The binder covers a mostly helical face of an HPt domain-containing protein from Bordetella, where a hydrophobic patch is bordered by charged side chains and a short loop. It is an 82-residue minibinder that meets this surface with two helices and an acidic tail.

Target sequence: MVHIDTVLSLYPDASIRRRLLEEALAHLHDDLATLRVAVTAGDFRQARQQAHRAKGTVSFLGHVHALPAFDRLAAALDTENAGAVGPSYARVEALLLELEIRLRQHLAAL

Starting binder: DIEKLRGQKRYLNSLYDRQIAAVEASGDLSPAEKRRFISNIKYSRAGFNALYLRLLRALKDDAGIPPSDDDYDLLADDPDDD

Predicted starting complex, target first:
């Protein structure tokens, strides 16, 4: 599995690291916004699709401790368990916001 | 390095390919369950590939390297229906 520190270690040039972090932040922001819209609308199919897309992003960035939360949200959406979707989404949102903070910290440390 | 980014992409795509093969080979899943799990894996692959393409474009722009059609062959989306 890949951690953001491991991903960044492939690119020793600070200007390249800065560019990668900036693009990853923009992408992560877009993923979260799209997922939030689908969950808020109650569109279980779209939310499931977007949850899995965001899981792919998180996997690429190496934030692997968040992956089980995505699986729980996906399961709630697959079973249309509306009572579980809210709490499961809240956990995923918190983990994505935490990832954004960590990426910004890496960017500031350059 | 664009070459290192492509290596990461190949490695992660190979992991997704193995996950899909494992679902197809499962004796415990119905055909409908296999389709749903494979669709979910393909959406995750699409998310990863979208970030890869965003990063590839940014690195090429910074290096003054023009985009290549071959670099964007992975815009073949997830086939998309569930």
């Amino acid at each position: 599995m890949v951690h953001i520190d491991t991903v960044l270690s492939l690119y020793p040039d600070a200007s390249i690291r800065r560019r990668l972090l900036e693009e990853a932040l923009a992408h992560l922001h877009d993923d979260l916004a799209t997922l939030r819209v689908a969950v808020t609308a109650g569109d279980f199919r779209q939310a499931r699709q977007q949850a899995h897309r965001a899981k792919g992003t998180v996997s690429f960035l190496g934030h692997v401790h968040a992956l089980p939360a995505f699986d729980r949200l996906a399961a709630a959406l697959d079973t249309e368990n509306a009572g579980a979707v809210g709490p499961s989404y809240a956990r995923v949102e918190a983990l994505l916001l935490e990832l954004e903070i960590r990426l910004r910290q890496h960017l500031a440390a350059l | 390095d664009i070459e290192k980014l492509r290596g990461q992409k190949r490695y992660l795509n190979s992991l997704y390919d193995r996950q899909i093969a494992a679902v197809e080979a499962s004796g415990d899943l119905s055909p409908a369950e296999k389709r749903r799990f494979i669709s979910n894996i393909k959406y995750s692959r699409a998310g990863f590939n979208a970030l890869y393409l965003r990063l590839l474009r940014a690195l090429k722009d910074d290096a003054g390297i023009p985009p290549s059609d071959d670099d964007y062959d992975l815009l073949a989306d997830d086939p998309d229906d569930d």

All structures and changes in binding here come from prediction, not measurement. Each mutant is made from, and compared with, the best design so far, called the baseline.

## Mutant 1: K4R and L5T

K4R and L5T, in the first helix, together score below the starting design and are dropped. Binder K4 and L5 originally hydrogen-bond to target L10 and Y11, respectively. The mutant cannot be placed reliably, so its contacts cannot explain the result.

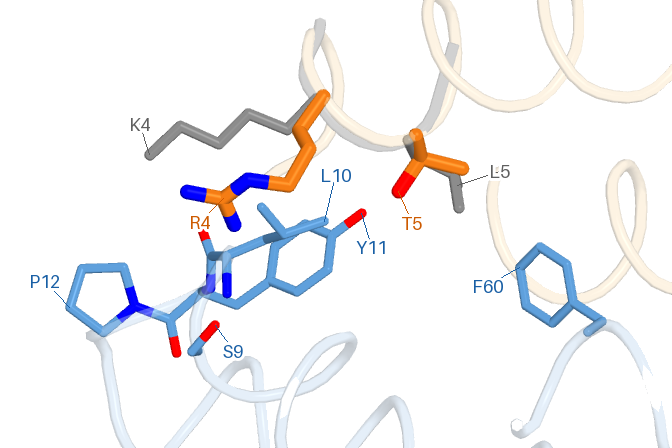
K4R and L5T overlaid on the earlier pose near target L10 and Y11, with old side chains gray, new ones orange and target residues blue. These views use one predicted model apiece and draw its polar contacts as dashes; some don't hold up in repeat predictions, and the text doesn't count them.

## Mutant 2: Q8Y

Q8Y, also in the first helix, leaves predicted binding about the same. Both side chains touch target F60, but tyrosine trades target L10 for V7, and a hydrogen bond to Y11 for one to the F60 backbone. The exchange appears even, and glutamine stays.

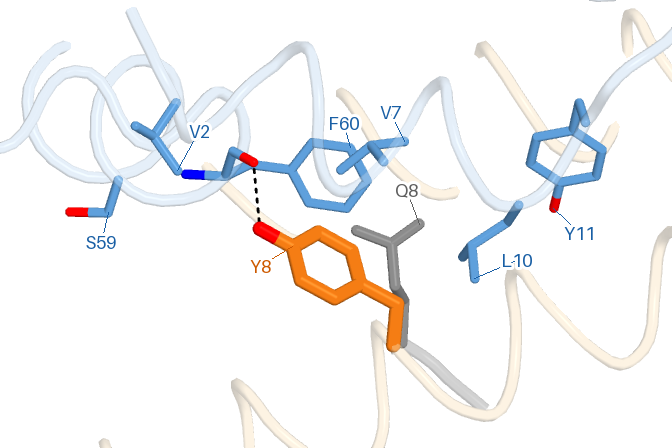
Q8Y beside target V7, L10, Y11 and F60.

## Mutant 3: D62M

D62M, late in the second helix, is expected to enhance affinity and joins the baseline. Aspartate forms a salt bridge with target R19, whereas methionine lies against both I16 and R19 while binder D61 takes over the bridge. Adding nonpolar contact while retaining a charge pair may outweigh the contacts that binder K4 and Q8 lose.

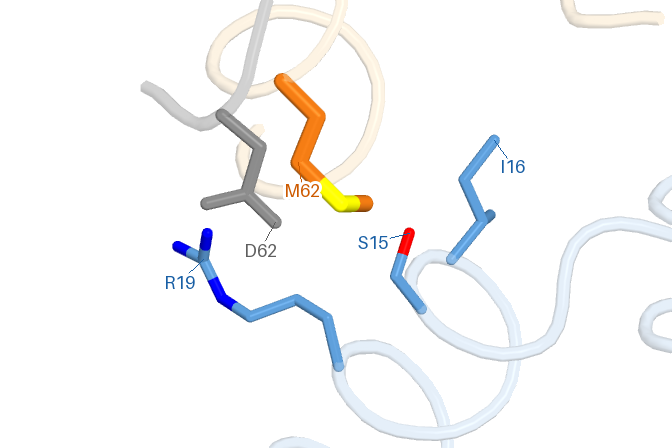
D62M beside target S15, I16 and R19.

## Mutant 4: R54Y

With R54Y in the second helix, the design is predicted to bind far worse, so arginine stays. It forms salt bridges with target E23 and D30 and rests against A26 and H27. The mutant has no dependable placement, but a neutral ring plausibly cannot replace a positive charge between these acids.

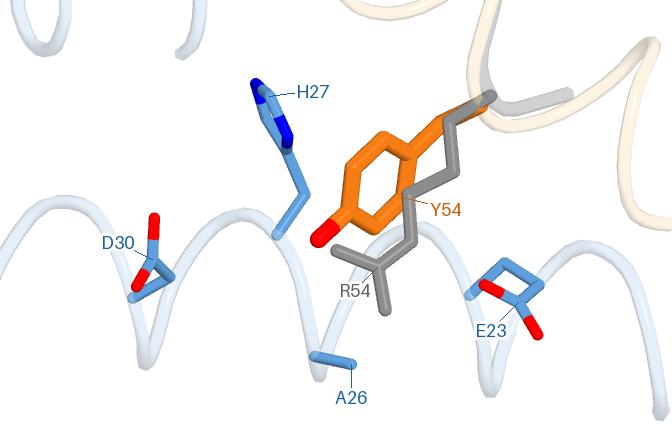
R54Y among target E23, A26, H27 and D30.

## Mutant 5: A50T

A50T scores level with the baseline and is not kept. This second-helix alanine only grazes target H27 and R53. The larger threonine makes fuller contact with H27, to no evident benefit.

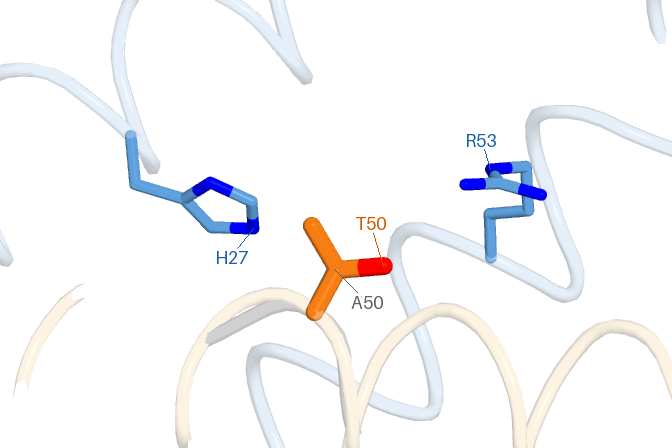
A50T near target H27 and R53.

## Mutant 6: Y52L

The calculation is indifferent to Y52L in the second helix, and tyrosine stays. Either side chain contacts target F60, and in the mutant binder L51 also reaches target A24. A nonpolar surface seems sufficient here, aromatic or not.

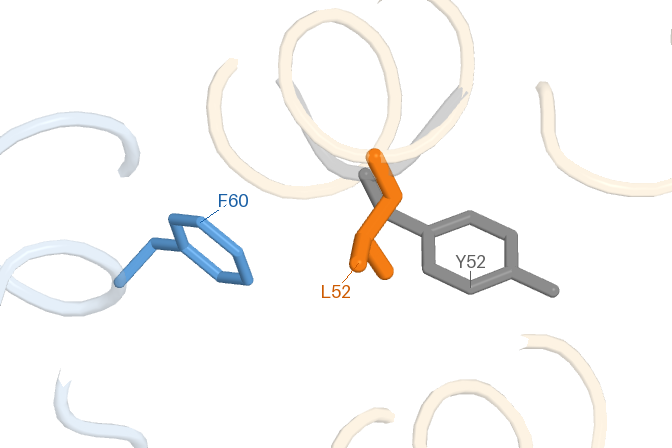
Y52L next to target F60.

## Mutant 7: A46D and G47H

The second-helix pair A46D and G47H is strongly disfavored by the calculation and is discarded. Both original residues skim target R53, and the glycine also lies near target H27, G56 and T57. Histidine may not fit there, but the mutant's position is uncertain and neither edit is tested alone.

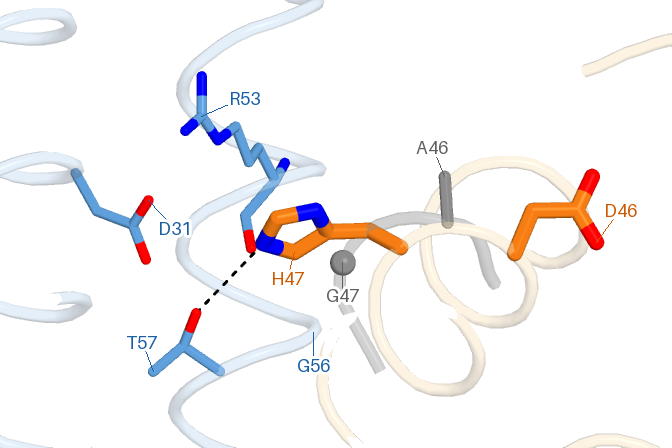
A46D and G47H near target D31, R53, G56 and T57.

## Mutant 8: D1Y and N40H

Combining D1Y at the N-terminus with N40H in the second helix is expected to reduce affinity sharply, and the baseline stands. Tyrosine reaches target Y11, P12 and I16, where aspartate makes little contact. Histidine still touches target H52 but lacks the asparagine's hydrogen bonds to R48 and H52. That loss may dominate, though the two effects cannot be separated.

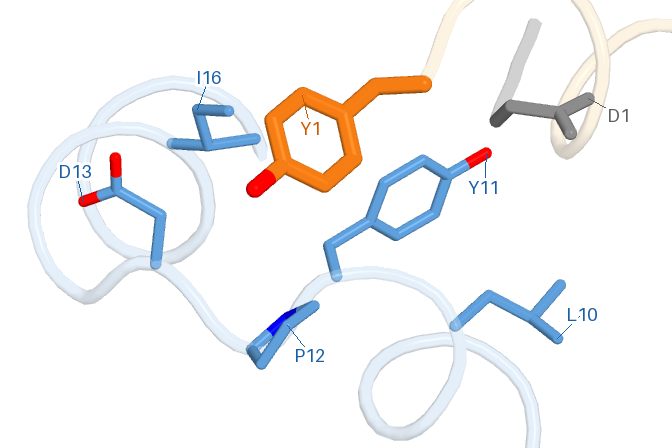
D1Y beside target Y11, P12 and I16.

## Mutant 9: F48S

F48S, midway along the second helix, is predicted to bind far better and becomes the baseline. Phenylalanine contacts target V2, G56 and F60, while serine touches only G56. Elsewhere some contacts lapse, but binder D1 meets target Y11 and I16, and binder K4 regains its hydrogen bond to target L10. Since glycine leaves the target backbone exposed, a small residue opposite it may let the helices settle together more comfortably.

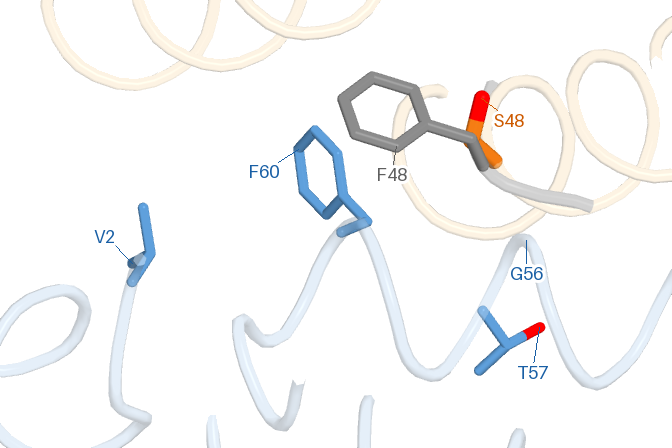
F48S facing target V2, G56, T57 and F60.

## Mutant 10: S48I

S48I scores far below the new baseline, so serine remains. Isoleucine keeps the contact with target G56 and adds F60, yet binder Q8, K9 and L12 lose contacts with target Y11, F60 and S59, respectively. Like phenylalanine, it may be too bulky, gaining local contact at the expense of the wider fit.

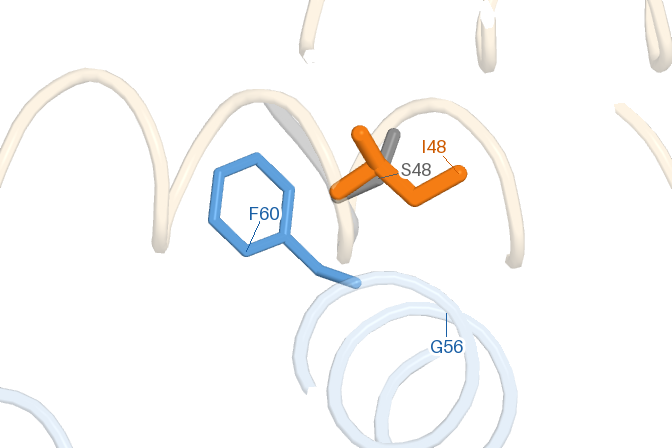
S48I facing target G56 and F60.

## Mutant 11: A46I and A58F

The mutant carrying A46I and A58F, both in the second helix, is expected to be a much weaker binder and is set aside. Isoleucine meets target R53 more fully, and position 58 shifts from target R19 and E23 to I16 and R19. Binder K4, L5 and K9 all lose contacts, suggesting that bulk at one or both sites unsettles the first helix.

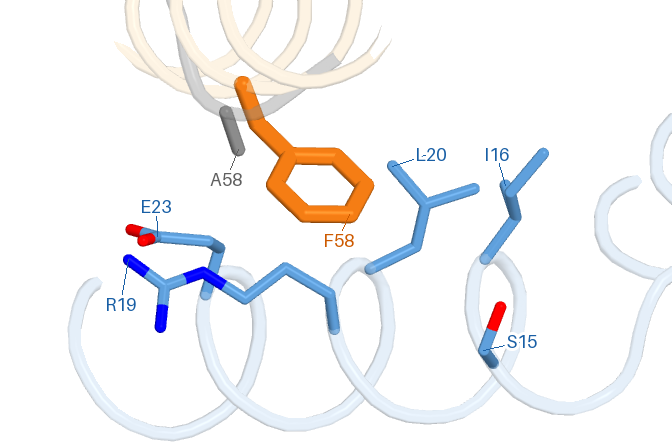
A58F among target I16, R19, L20 and E23.

## Mutant 12: K9M and F37E

Together, K9M in the first helix and F37E in the second are favored by the calculation, and both are carried forward. Methionine, like lysine, lies against target F60, while position 37 has no lasting target contact in either form. Binder S48 gains a hydrogen bond to the target G56 backbone, although binder L51 and L55 lose some packing. An uncharged chain may suit the F60 ring better, but neither edit can be credited alone.

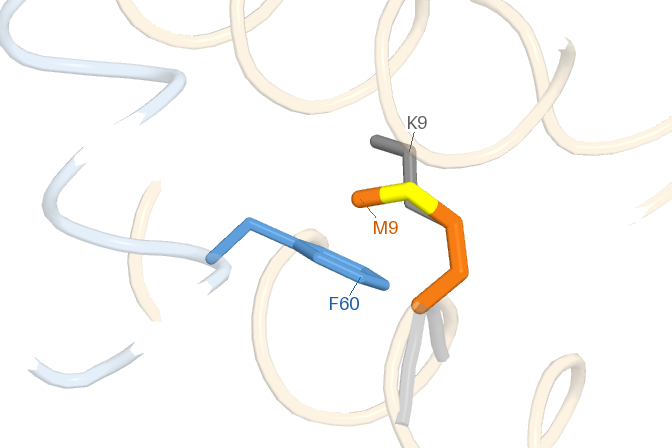
K9M next to target F60.

## Mutant 13: Y43F and D81E

Y43F in the second helix and D81E in the tail make little difference to expected affinity, and neither is adopted. Phenylalanine keeps contact with target Q49 and R53, but both positions give up hydrogen bonds to Q49. Glutamate turns a simple contact with target R45 into a salt bridge, which may compensate.

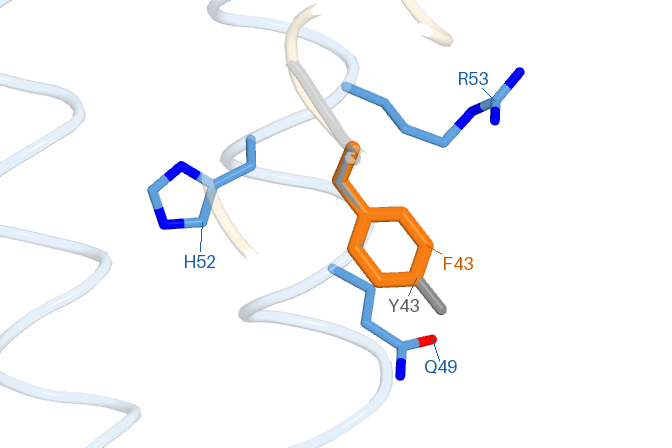
Y43F beside target Q49, H52 and R53.

## Mutant 14: K4A

K4A is predicted to bind about as well as the baseline, which is retained. Alanine still touches target Y11 but loses the lysine's packing and hydrogen bond with L10. A new bond from binder Q8 to the target F60 backbone may offset this.

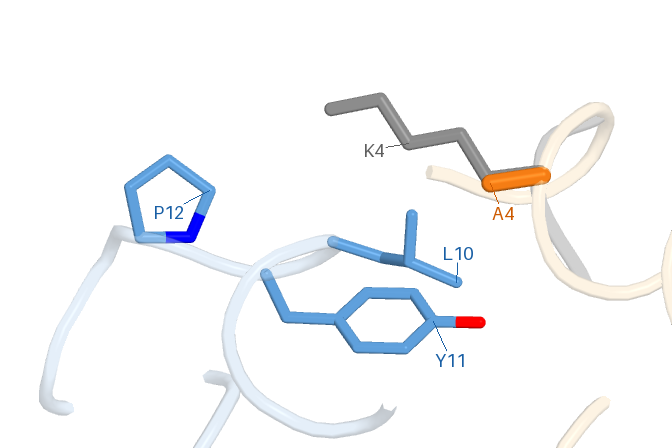
K4A near target L10, Y11 and P12.

## Mutant 15: Y43Q and S44Y

Pairing Y43Q with S44Y is expected to reduce affinity greatly, so both are dropped. Glutamine retains target H52 but loses Q49 and R53. At position 44, tyrosine leans on target H52 and K55 in place of the serine's hydrogen bond to the H52 backbone. Losing one ring, crowding in another, or both could be responsible.

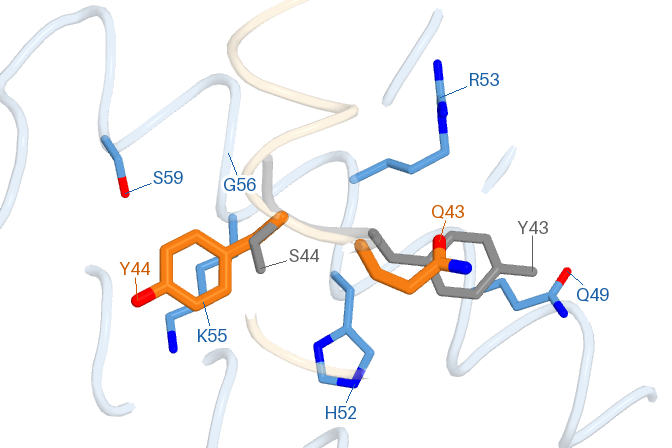
Y43Q and S44Y among target Q49, H52, R53 and K55.

## Mutant 16: Y43F and S44T

Y43F with S44T scores on a par with the baseline and does not replace it. Phenylalanine covers target Q49 and R53 without the tyrosine's hydrogen bond, while threonine bonds to target H52 and touches K55. Set beside the previous mutant, this suggests that the site suits a ring followed by a small hydroxyl side chain.

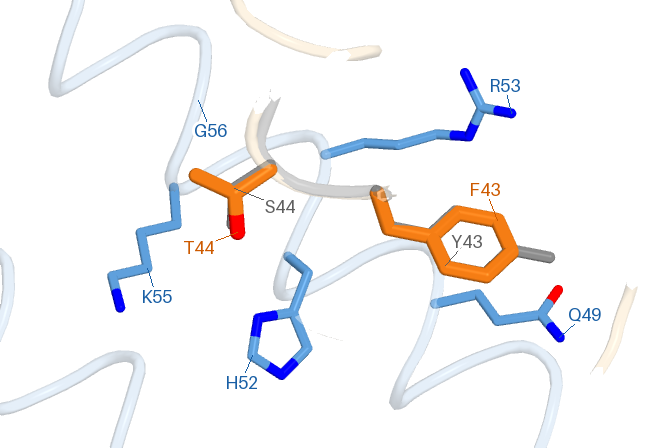
Y43F and S44T among target Q49, H52, R53 and K55.

## Mutant 17: D1E

Predicted affinity is essentially unchanged by D1E, so aspartate stays. The longer glutamate keeps target Y11 and also reaches I16, but extra contact from a presumably mobile chain end may be worth little.

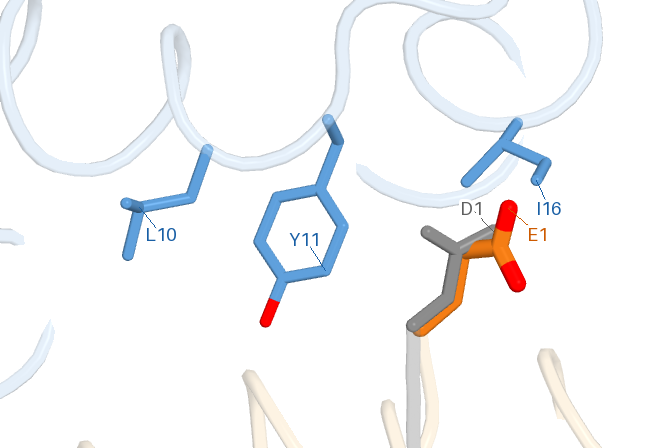
D1E near target L10, Y11 and I16.

## Mutant 18: Q8Y

Q8Y, now made on the current baseline, is again neither favored nor disfavored by the calculation and is left out. Tyrosine once more exchanges target L10 and Y11 for V7 and a hydrogen bond to the F60 backbone. Gains and losses elsewhere appear to cancel.

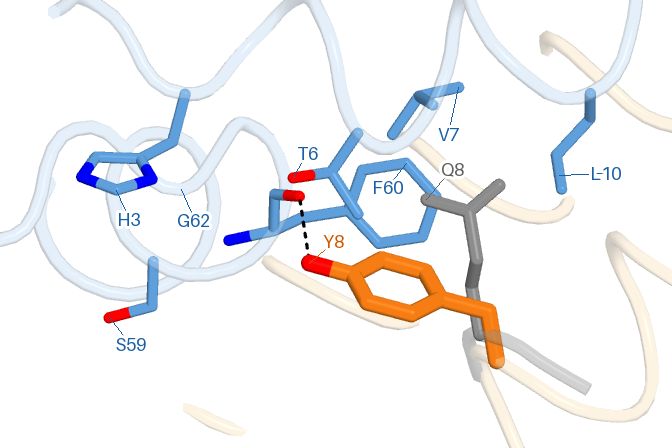
Q8Y beside target V7, L10, S59 and F60.

## What the predictions favor

The best design overall carries K9M, F37E, F48S and D62M, and is predicted to bind far better than the start.

Final binder: DIEKLRGQMRYLNSLYDRQIAAVEASGDLSPAEKRREISNIKYSRAGSNALYLRLLRALKDMAGIPPSDDDYDLLADDPDDD

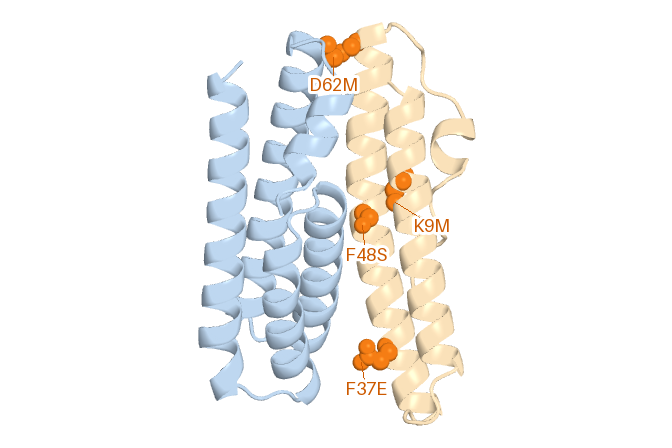
The final complex, with the target pale blue, the binder pale orange and the side chains changed by K9M, F37E, F48S and D62M as orange spheres.

At the center, the predictions favor a small residue at binder position 48, where serine can hydrogen-bond to the target G56 backbone. Around it, binder L5, M9, L12, L51 and Y52 give target F60 largely nonpolar surroundings. Toward one end, the preferred arrangement has binder R54 bridging target E23 and D30, binder M62 against target I16 and R19, and binder D61 supplying the charge for R19. Toward the other, it has an aromatic residue at binder position 43 over target Q49 and R53, serine or threonine at 44 bonding to target H52, and an acidic tail beside target R45 and R48.

The calculations argue against bulky hydrophobic residues at binder position 48 and against trading R54 for tyrosine. With less certainty, because the edits come in pairs, they also discourage enlarging binder A46, G47 or A58, or placing a large ring at 44. Added contacts alone are a poor guide on this surface, where a side chain seems to help only if the rest of the binder can still sit well.